Editing an antibody against a DUF1893 domain-containing protein from Spirochaetota

Target: MRPSLELFSDSLRVFSSAGKWLHPLFELEDFLAGSSLARDALSLRDRIVGKAAALLIARLGIRRVHAEILSEPGKEVLEAARVSLSWDQLVPVISCRTESDLAGIQDPQEAYALLRQRAGR

Starting antibody Fv, heavy chain (HC) and light chain (LC), each numbered sequentially: VH: EVQLVESGGGLVQPGGSLRLSCAASGFTFSDYAMHWVRQAPGKGLEWVAGILTKSGTKYYADSVKGRFTISADTSKNTAYLQMNSLRAEDTAVYYCARGDYEDDYIFEYWGQGTLVTVSS VL: DIQMTQSPSSLSASVGDRVTITCRASQDILDYLAWYQQKPGKAPKLLISWADGLQSGVPSRFSGSGSGTDFTLTISSLQPEDFATYYCQQHLTNPPTFGQGTKVEIK

Structure prediction before any mutation:
Amino acid sequence: MRPSLELFSDSLRVFSSAGKWLHPLFELEDFLAGSSLARDALSLRDRIVGKAAALLIARLGIRRVHAEILSEPGKEVLEAARVSLSWDQLVPVISCRTESDLAGIQDPQEAYALLRQRAGR
Amino acid sequence: EVQLVESGGGLVQPGGSLRLSCAASGFTFSDYAMHWVRQAPGKGLEWVAGILTKSGTKYYADSVKGRFTISADTSKNTAYLQMNSLRAEDTAVYYCARGDYEDDYIFEYWGQGTLVTVSS
Amino acid sequence: DIQMTQSPSSLSASVGDRVTITCRASQDILDYLAWYQQKPGKAPKLLISWADGLQSGVPSRFSGSGSGTDFTLTISSLQPEDFATYYCQQHLTNPPTFGQGTKVEIK
């Protein structure tokens, strides 16, 4: 099964997850908390990046991201965080409960709190 | 039991206006997106507009943008479609549809439809 | 916008036949694909979401497959109540878009 999320140090894959929703990013957070890797030197590939995923990625301090599918709200978050960003496809929105709930939230800390609650953390 | 009942269709002249209603019951209205999907006679399905009932965020097909307004009244469990500057190509059966809890654009439940005819 | 193209536009089949309908997306939609059934004078009915996720109450003779851009709806043994028009629809993004439909008629 192809992982939905992969993290690279140069060409070496140092983390991967095939989990659904935002769980791979929370797993990545746990991995990085136990690691001495320099986060600003890492590259992330994610299958689908909306506003929720973008907020989590920005908080991790990762500076290079490739999204196979990127939403416009996700793009705005990552550009504001000055991430080096590329994508295969850009879409106006991603259709899911989490993205709908974030549509009315302007405060990033409020958004992050919602995401952690939904993840059971 | 989920029910969606459309009303307000009818015959109108080009340039006229109509307001469609979708009365909803059997679920927590603010938990779901509500949509209008239309079908011209003998043709396929075309999404027209959607609303996130909790936040009030609205989306429109390009073909209706600026002419149609979707709204919802959570106190009445009702979604509306205000249609202005109607054209012959707006002639269709208009269905109200409810999104799935987890995905706004999975149209899980549909009403019976209401016919809008735009003709001189 | 993501365009959805169905094939065939119509087909004739007998009760008991295996029926296959295909749907192609103009770009990658992962597994964000739904199938609807519509009988004359009636609203569409959701059969499948997430490419292969059968809705509650839908008979097991209906199945979906595919991911990316190419998707298939299969009816393993056609029943009299299955003569209808079938639509695919991507549910990835705005605007949600439908295929043009496939009419399944009695032979």

Every structure and outcome here comes from computer prediction, and none from measurement.

1. Problem: How does HC Glu102→Asp + HC Ile106→Tyr, both in CDR-H3, compare with the starting design, our first reference? Solution: It is predicted to bind far more weakly. Glu102 has a backbone-to-backbone hydrogen bond with target Arg97, while Ile106 has no steady contact. The candidate cannot be placed reliably on the target, and either edit could be responsible.

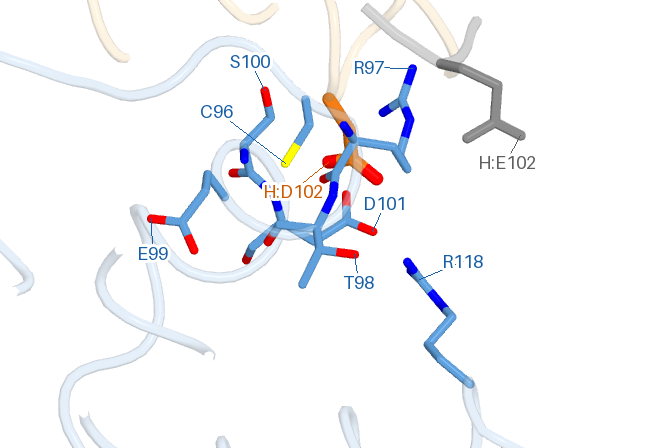
HC Glu102→Asp laid onto the earlier pose near target Cys96, Arg97 and Ser100, with the old side chain gray, the new one orange and target residues blue. These views use one predicted model apiece and draw its polar contacts as dashes; the description keeps to bonds found in a majority of the models.

2. Problem: What follows from HC Tyr105→Phe + LC Gln27→Asn? Solution: The candidate comes out ahead in the prediction and becomes the reference. Without the hydroxyl, Phe105 keeps the packing and backbone hydrogen bond at target Ser95. The shorter Asn27, in CDR-L1, still rests against target Gln89 but loses a hydrogen bond to it. These contacts do not explain the gain.

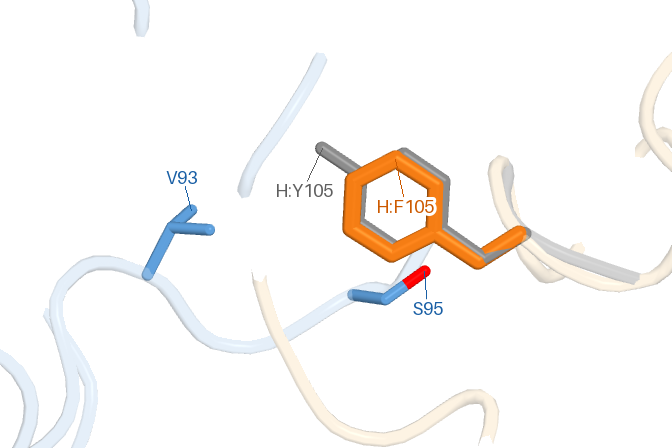
HC Tyr105→Phe beside target Val93 and Ser95.

3. Problem: How does HC Phe105→Ile + LC Asn27→Gln fare? Solution: Weaker binding is predicted, so the reference stays. Gln27 regains its hydrogen bond to target Gln89. The branched Ile105 touches target Ser95 without the backbone hydrogen bond, and HC Asp103 loses its hold on that serine. A looser CDR-H3 may be the cost, though the edits cannot be separated.

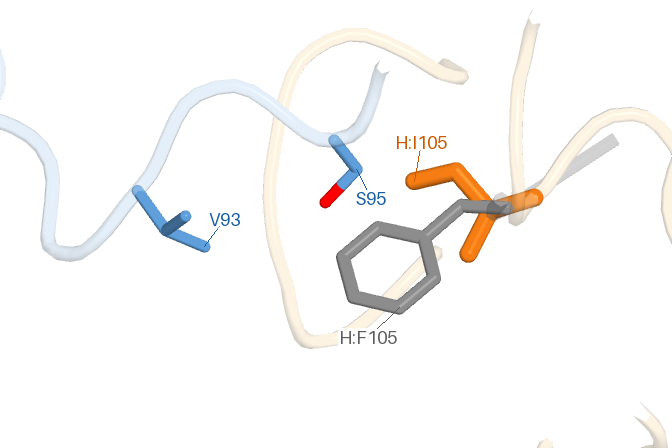
HC Phe105→Ile beside target Val93 and Ser95.

4. Problem: What does HC Asp103→Arg do in CDR-H3? Solution: It falls far behind in the prediction. Asp103 lies against target Ser95 and hydrogen-bonds to it, whereas with arginine no dependable pose emerges. A long, positive side chain probably suits this close polar contact poorly.

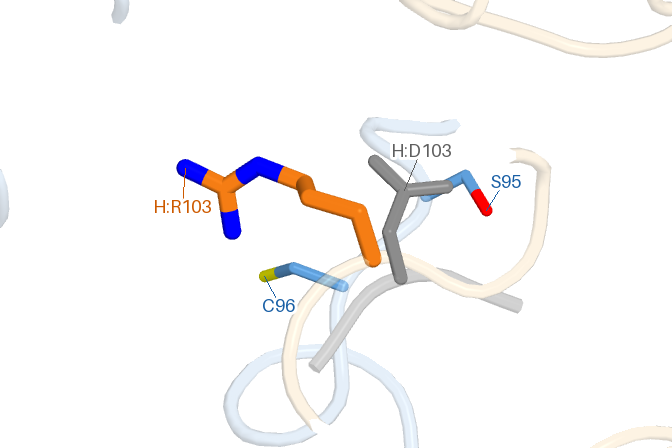
HC Asp103→Arg near target Ser95 and Cys96.

5. Problem: What about HC Asp103→Asn? Solution: This candidate is predicted to bind more tightly and becomes the reference. Asn103 keeps both contacts with target Ser95 and adds a hydrogen bond to its backbone. The amide is about the size of the carboxylate but can donate hydrogen bonds as well as accept them, which likely explains the gain.

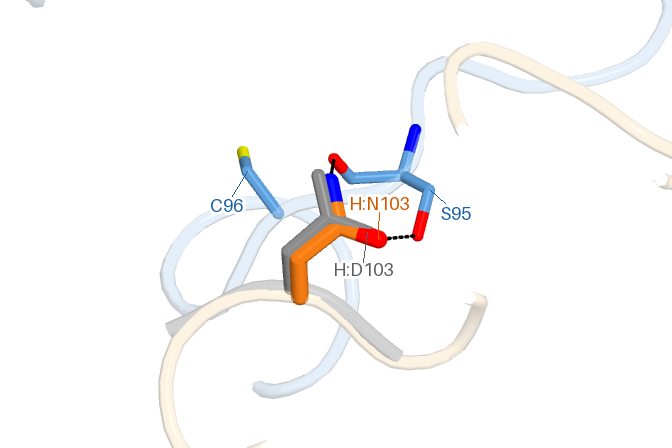
HC Asp103→Asn near target Ser95 and Cys96.

6. Problem: What happens next door with HC Asp104→Asn? Solution: The prediction is about level, and Asp104 stays. Both residues make a backbone hydrogen bond to target Ser95 and a hydrogen bond to target Ser100, in a helix. A serine hydroxyl can pair with either side chain, so the charge seems dispensable.

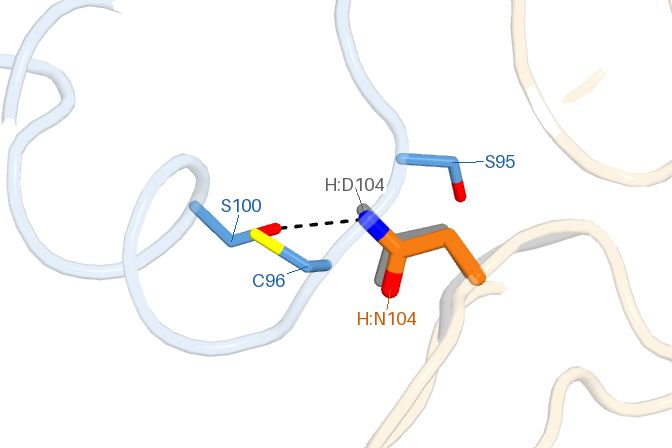
HC Asp104→Asn near target Ser95, Cys96 and Ser100.

7. Problem: How does HC Phe105→Ala + LC Thr93→Ser compare? Solution: It comes out behind in the prediction. Ala105 only grazes target Ser95, and HC Asn103 and HC Asp104 each lose a hydrogen bond to that residue. Ser93, in CDR-L3, keeps threonine's contact with target Val91 and its hydrogen bond to the target Val93 backbone. This candidate alone cannot show which edit matters.

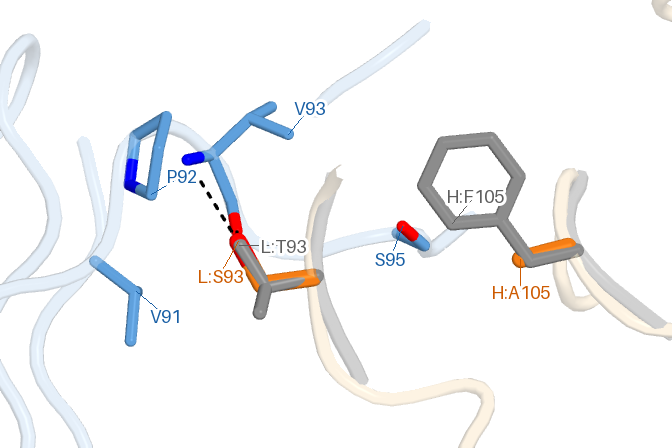
LC Thr93→Ser + HC Phe105→Ala along target Val91, Pro92, Val93 and Ser95.

8. Problem: What comes of HC Glu102→Trp + LC His91→Tyr? Solution: The pair is predicted to bind far more weakly, with no reliable pose. In the reference, Glu102 pairs its backbone with target Arg97, and His91 in CDR-L3 just brushes target Ser95. Either larger ring might distort its loop.

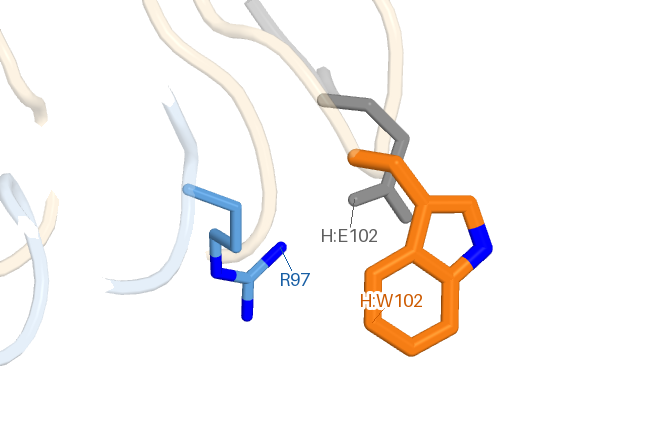
HC Glu102→Trp near target Arg97.

9. Problem: What is the effect of HC Leu52→Tyr in CDR-H2? Solution: Predicted binding is essentially unchanged, and Leu52 stays. Tyrosine keeps the packing against target Ser100 and adds a hydrogen bond to target Asp101, while HC Tyr101 gains one to target Arg97. The new bonds may merely replace bonds to water.

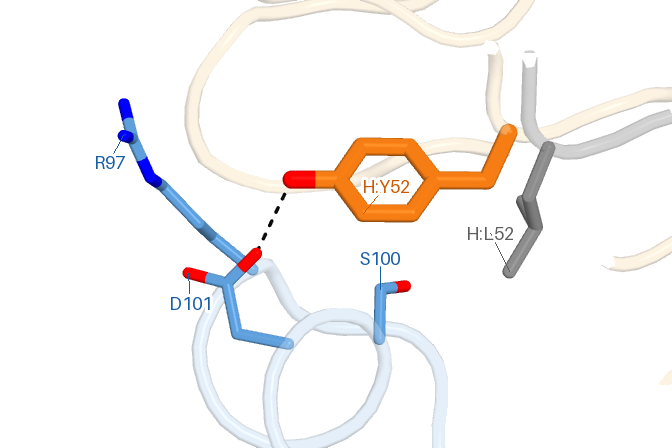
HC Leu52→Tyr near target Arg97, Ser100 and Asp101.

10. Problem: Where does LC Asp28→Ser + LC His91→Tyr land? Solution: Far behind in the prediction, and without a trustworthy pose. In the reference, Asp28 of CDR-L1 makes a backbone hydrogen bond to target Gln89. Tyr91 is shared with candidate 8, which makes it a suspect, but it is never tested alone.

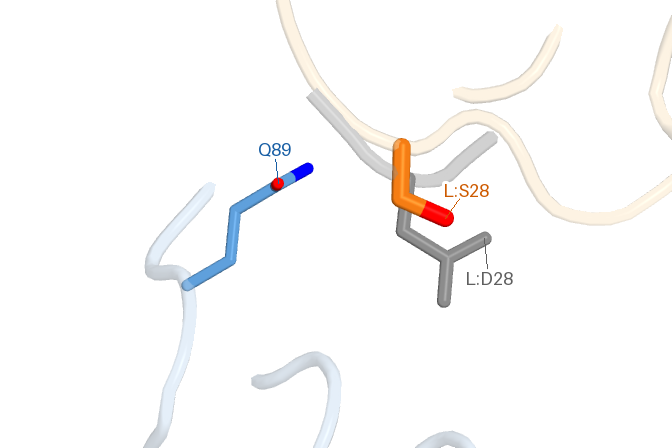
LC Asp28→Ser near target Gln89.

11. Problem: How does LC Asn27→Thr + LC Thr93→Ile perform? Solution: Much weaker binding is predicted, and the pose is uncertain. In the current reference, Asn27 touches and hydrogen-bonds to target Gln89, and Thr93 hydrogen-bonds to the target Val93 backbone. Isoleucine has no hydroxyl to offer and threonine has less reach than asparagine, so either edit could matter.

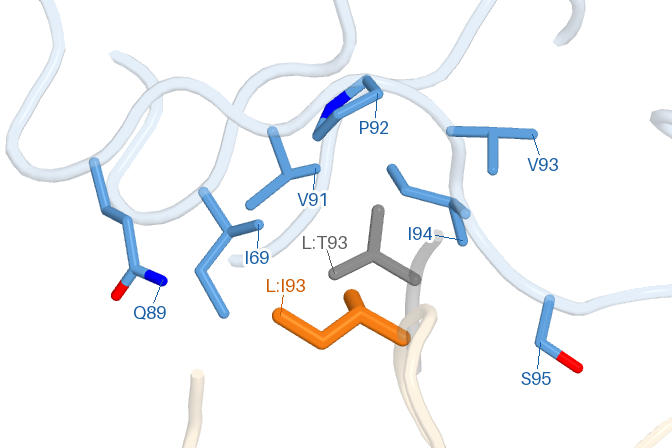
LC Thr93→Ile among target residues including Val91, Pro92 and Val93.

12. Problem: What does LC Thr93→Ser do alone? Solution: It is predicted to bind more weakly. The contact with target Val91 and the hydrogen bond to the target Val93 backbone both persist, so no lost contact explains this. Threonine's methyl group may improve the fit against valine or steady the loop.

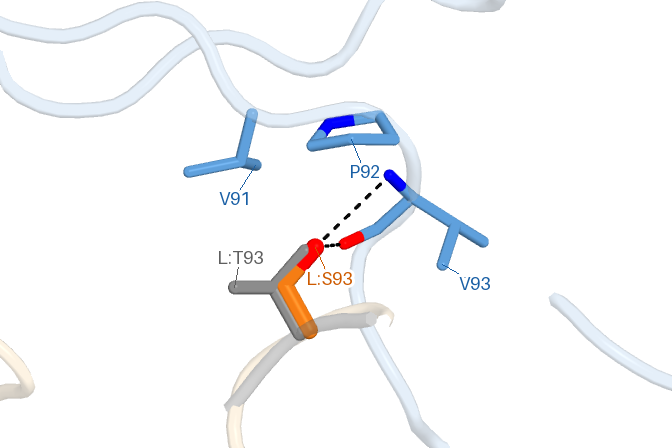
LC Thr93→Ser beside target Val91, Pro92 and Val93.

13. Problem: And HC Phe105→Ala alone? Solution: It roughly ties in the prediction, and Phe105 stays. Contact with target Ser95 thins as in candidate 7, while HC Tyr101 gains a hydrogen bond to target Arg97 and LC Asn94 meets target Val93. The ring appears optional, which points to LC Thr93→Ser as the main cost in candidate 7.

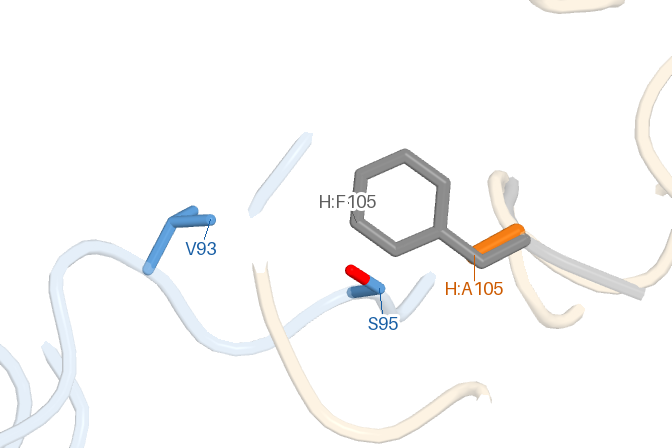
HC Phe105→Ala beside target Val93 and Ser95.

14. Problem: What results from HC Tyr101→Gln + HC Asn103→Leu? Solution: The candidate comes out far behind in the prediction, with no credible pose. The edits remove a ring that lies against target Arg97 and an amide that hydrogen-bonds to target Ser95. Leucine's side chain cannot form such bonds, but either loss could be decisive.

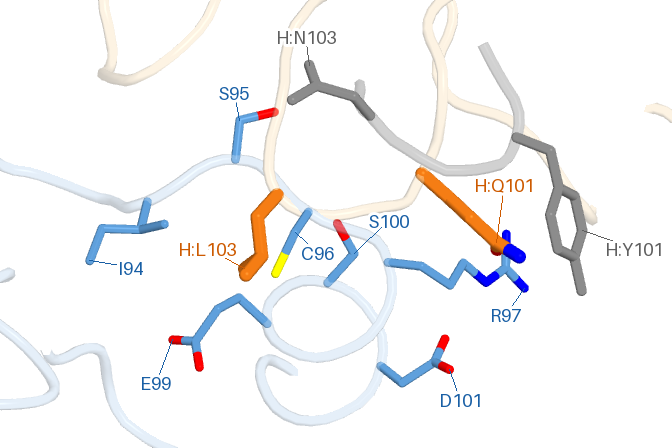
HC Asn103→Leu + HC Tyr101→Gln laid onto the earlier pose near target Ser95, Cys96 and Arg97.

15. Problem: How does LC Leu92→Arg in CDR-L3 fare? Solution: It is predicted to bind far more weakly. Leu92 shares a backbone-to-backbone hydrogen bond with target Ser95. With arginine, the antibody takes a different pose and forms a salt bridge to target Asp88, which apparently does not make up for the original fit.

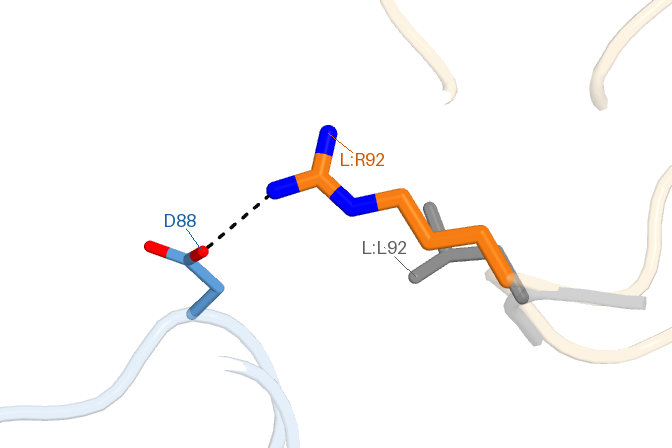
LC Leu92→Arg near target Asp88, with the old binder laid onto the new pose.

16. Problem: What does LC Asp28→Tyr + LC Leu30→Ala do in CDR-L1? Solution: It ends up behind in the prediction. Tyr28 keeps the backbone hydrogen bond to target Gln89 and adds packing against target Ile69. Leu30 covers target Arg47, Ile48 and Ile69, whereas Ala30 only skims the isoleucines. Lost contact at 30 or lost negative charge at 28 could explain the drop.

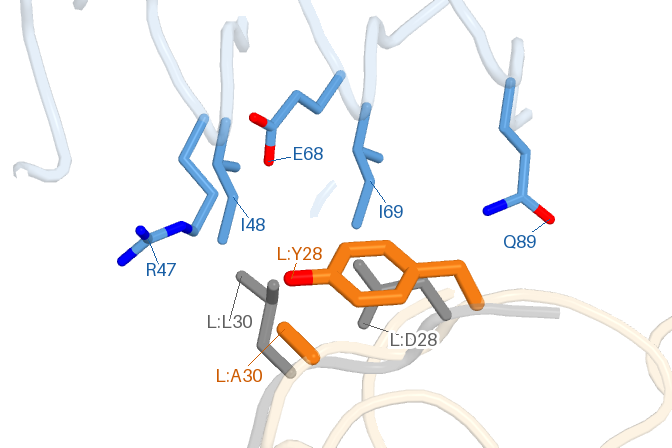
LC Asp28→Tyr + LC Leu30→Ala near target Arg47, Ile48, Ile69 and Gln89.

17. Problem: What follows from LC Leu30→Asp? Solution: Tighter binding is predicted, and this candidate becomes the reference. Asp30 gives up target Ile69 but still lies against target Arg47 and Ile48, and both it and LC Asp28 now form salt bridges with that arginine. LC Leu92 gains contact with target Ile94, while HC Phe105 loses its backbone hydrogen bond. Charge pairing seems to outweigh the losses.

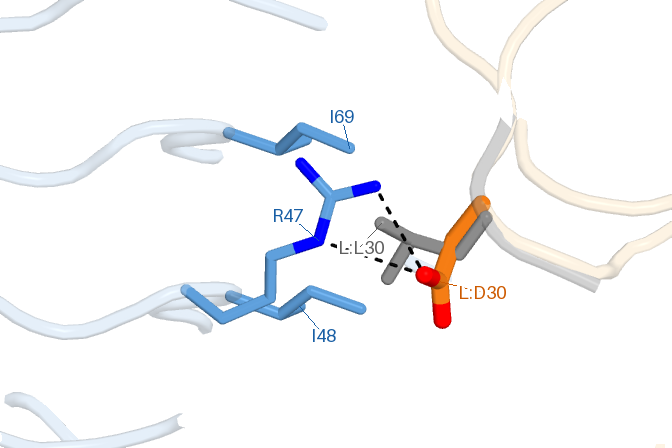
LC Leu30→Asp near target Arg47, Ile48 and Ile69.

The best design overall is candidate 17, carrying HC Asp103→Asn + HC Tyr105→Phe + LC Gln27→Asn + LC Leu30→Asp. It is predicted to bind far more tightly than the starting design, with a confidently modelled interface.

Final sequence: VH: EVQLVESGGGLVQPGGSLRLSCAASGFTFSDYAMHWVRQAPGKGLEWVAGILTKSGTKYYADSVKGRFTISADTSKNTAYLQMNSLRAEDTAVYYCARGDYENDFIFEYWGQGTLVTVSS VL: DIQMTQSPSSLSASVGDRVTITCRASNDIDDYLAWYQQKPGKAPKLLISWADGLQSGVPSRFSGSGSGTDFTLTISSLQPEDFATYYCQQHLTNPPTFGQGTKVEIK

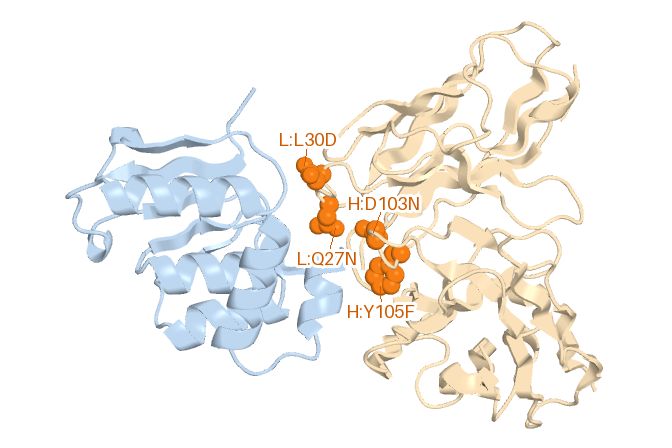
The whole final complex, with the target pale blue, the binder pale orange and side chains that differ from the start as orange spheres.

What does this target want? The predictions favor a close polar fit around its Ser95 loop, with a small amide at HC 103 and leucine kept at LC 92, whose backbone pairs with that serine. They favor threonine at LC 93, against target Val91 and Val93, and negative charge facing target Arg47, supplied by LC Asp30 alongside LC Asp28. HC Tyr101 and HC Glu102 hold target Arg97, and LC Asn27 meets target Gln89; these look worth keeping, though they are changed only in pairs of edits. There is more freedom at HC 104 (Asp or Asn), HC 105 (Phe or Ala) and HC 52 (Leu or Tyr). The predictions argue against arginine at HC 103 or LC 92, serine at LC 93 and, less certainly, tyrosine at LC 91.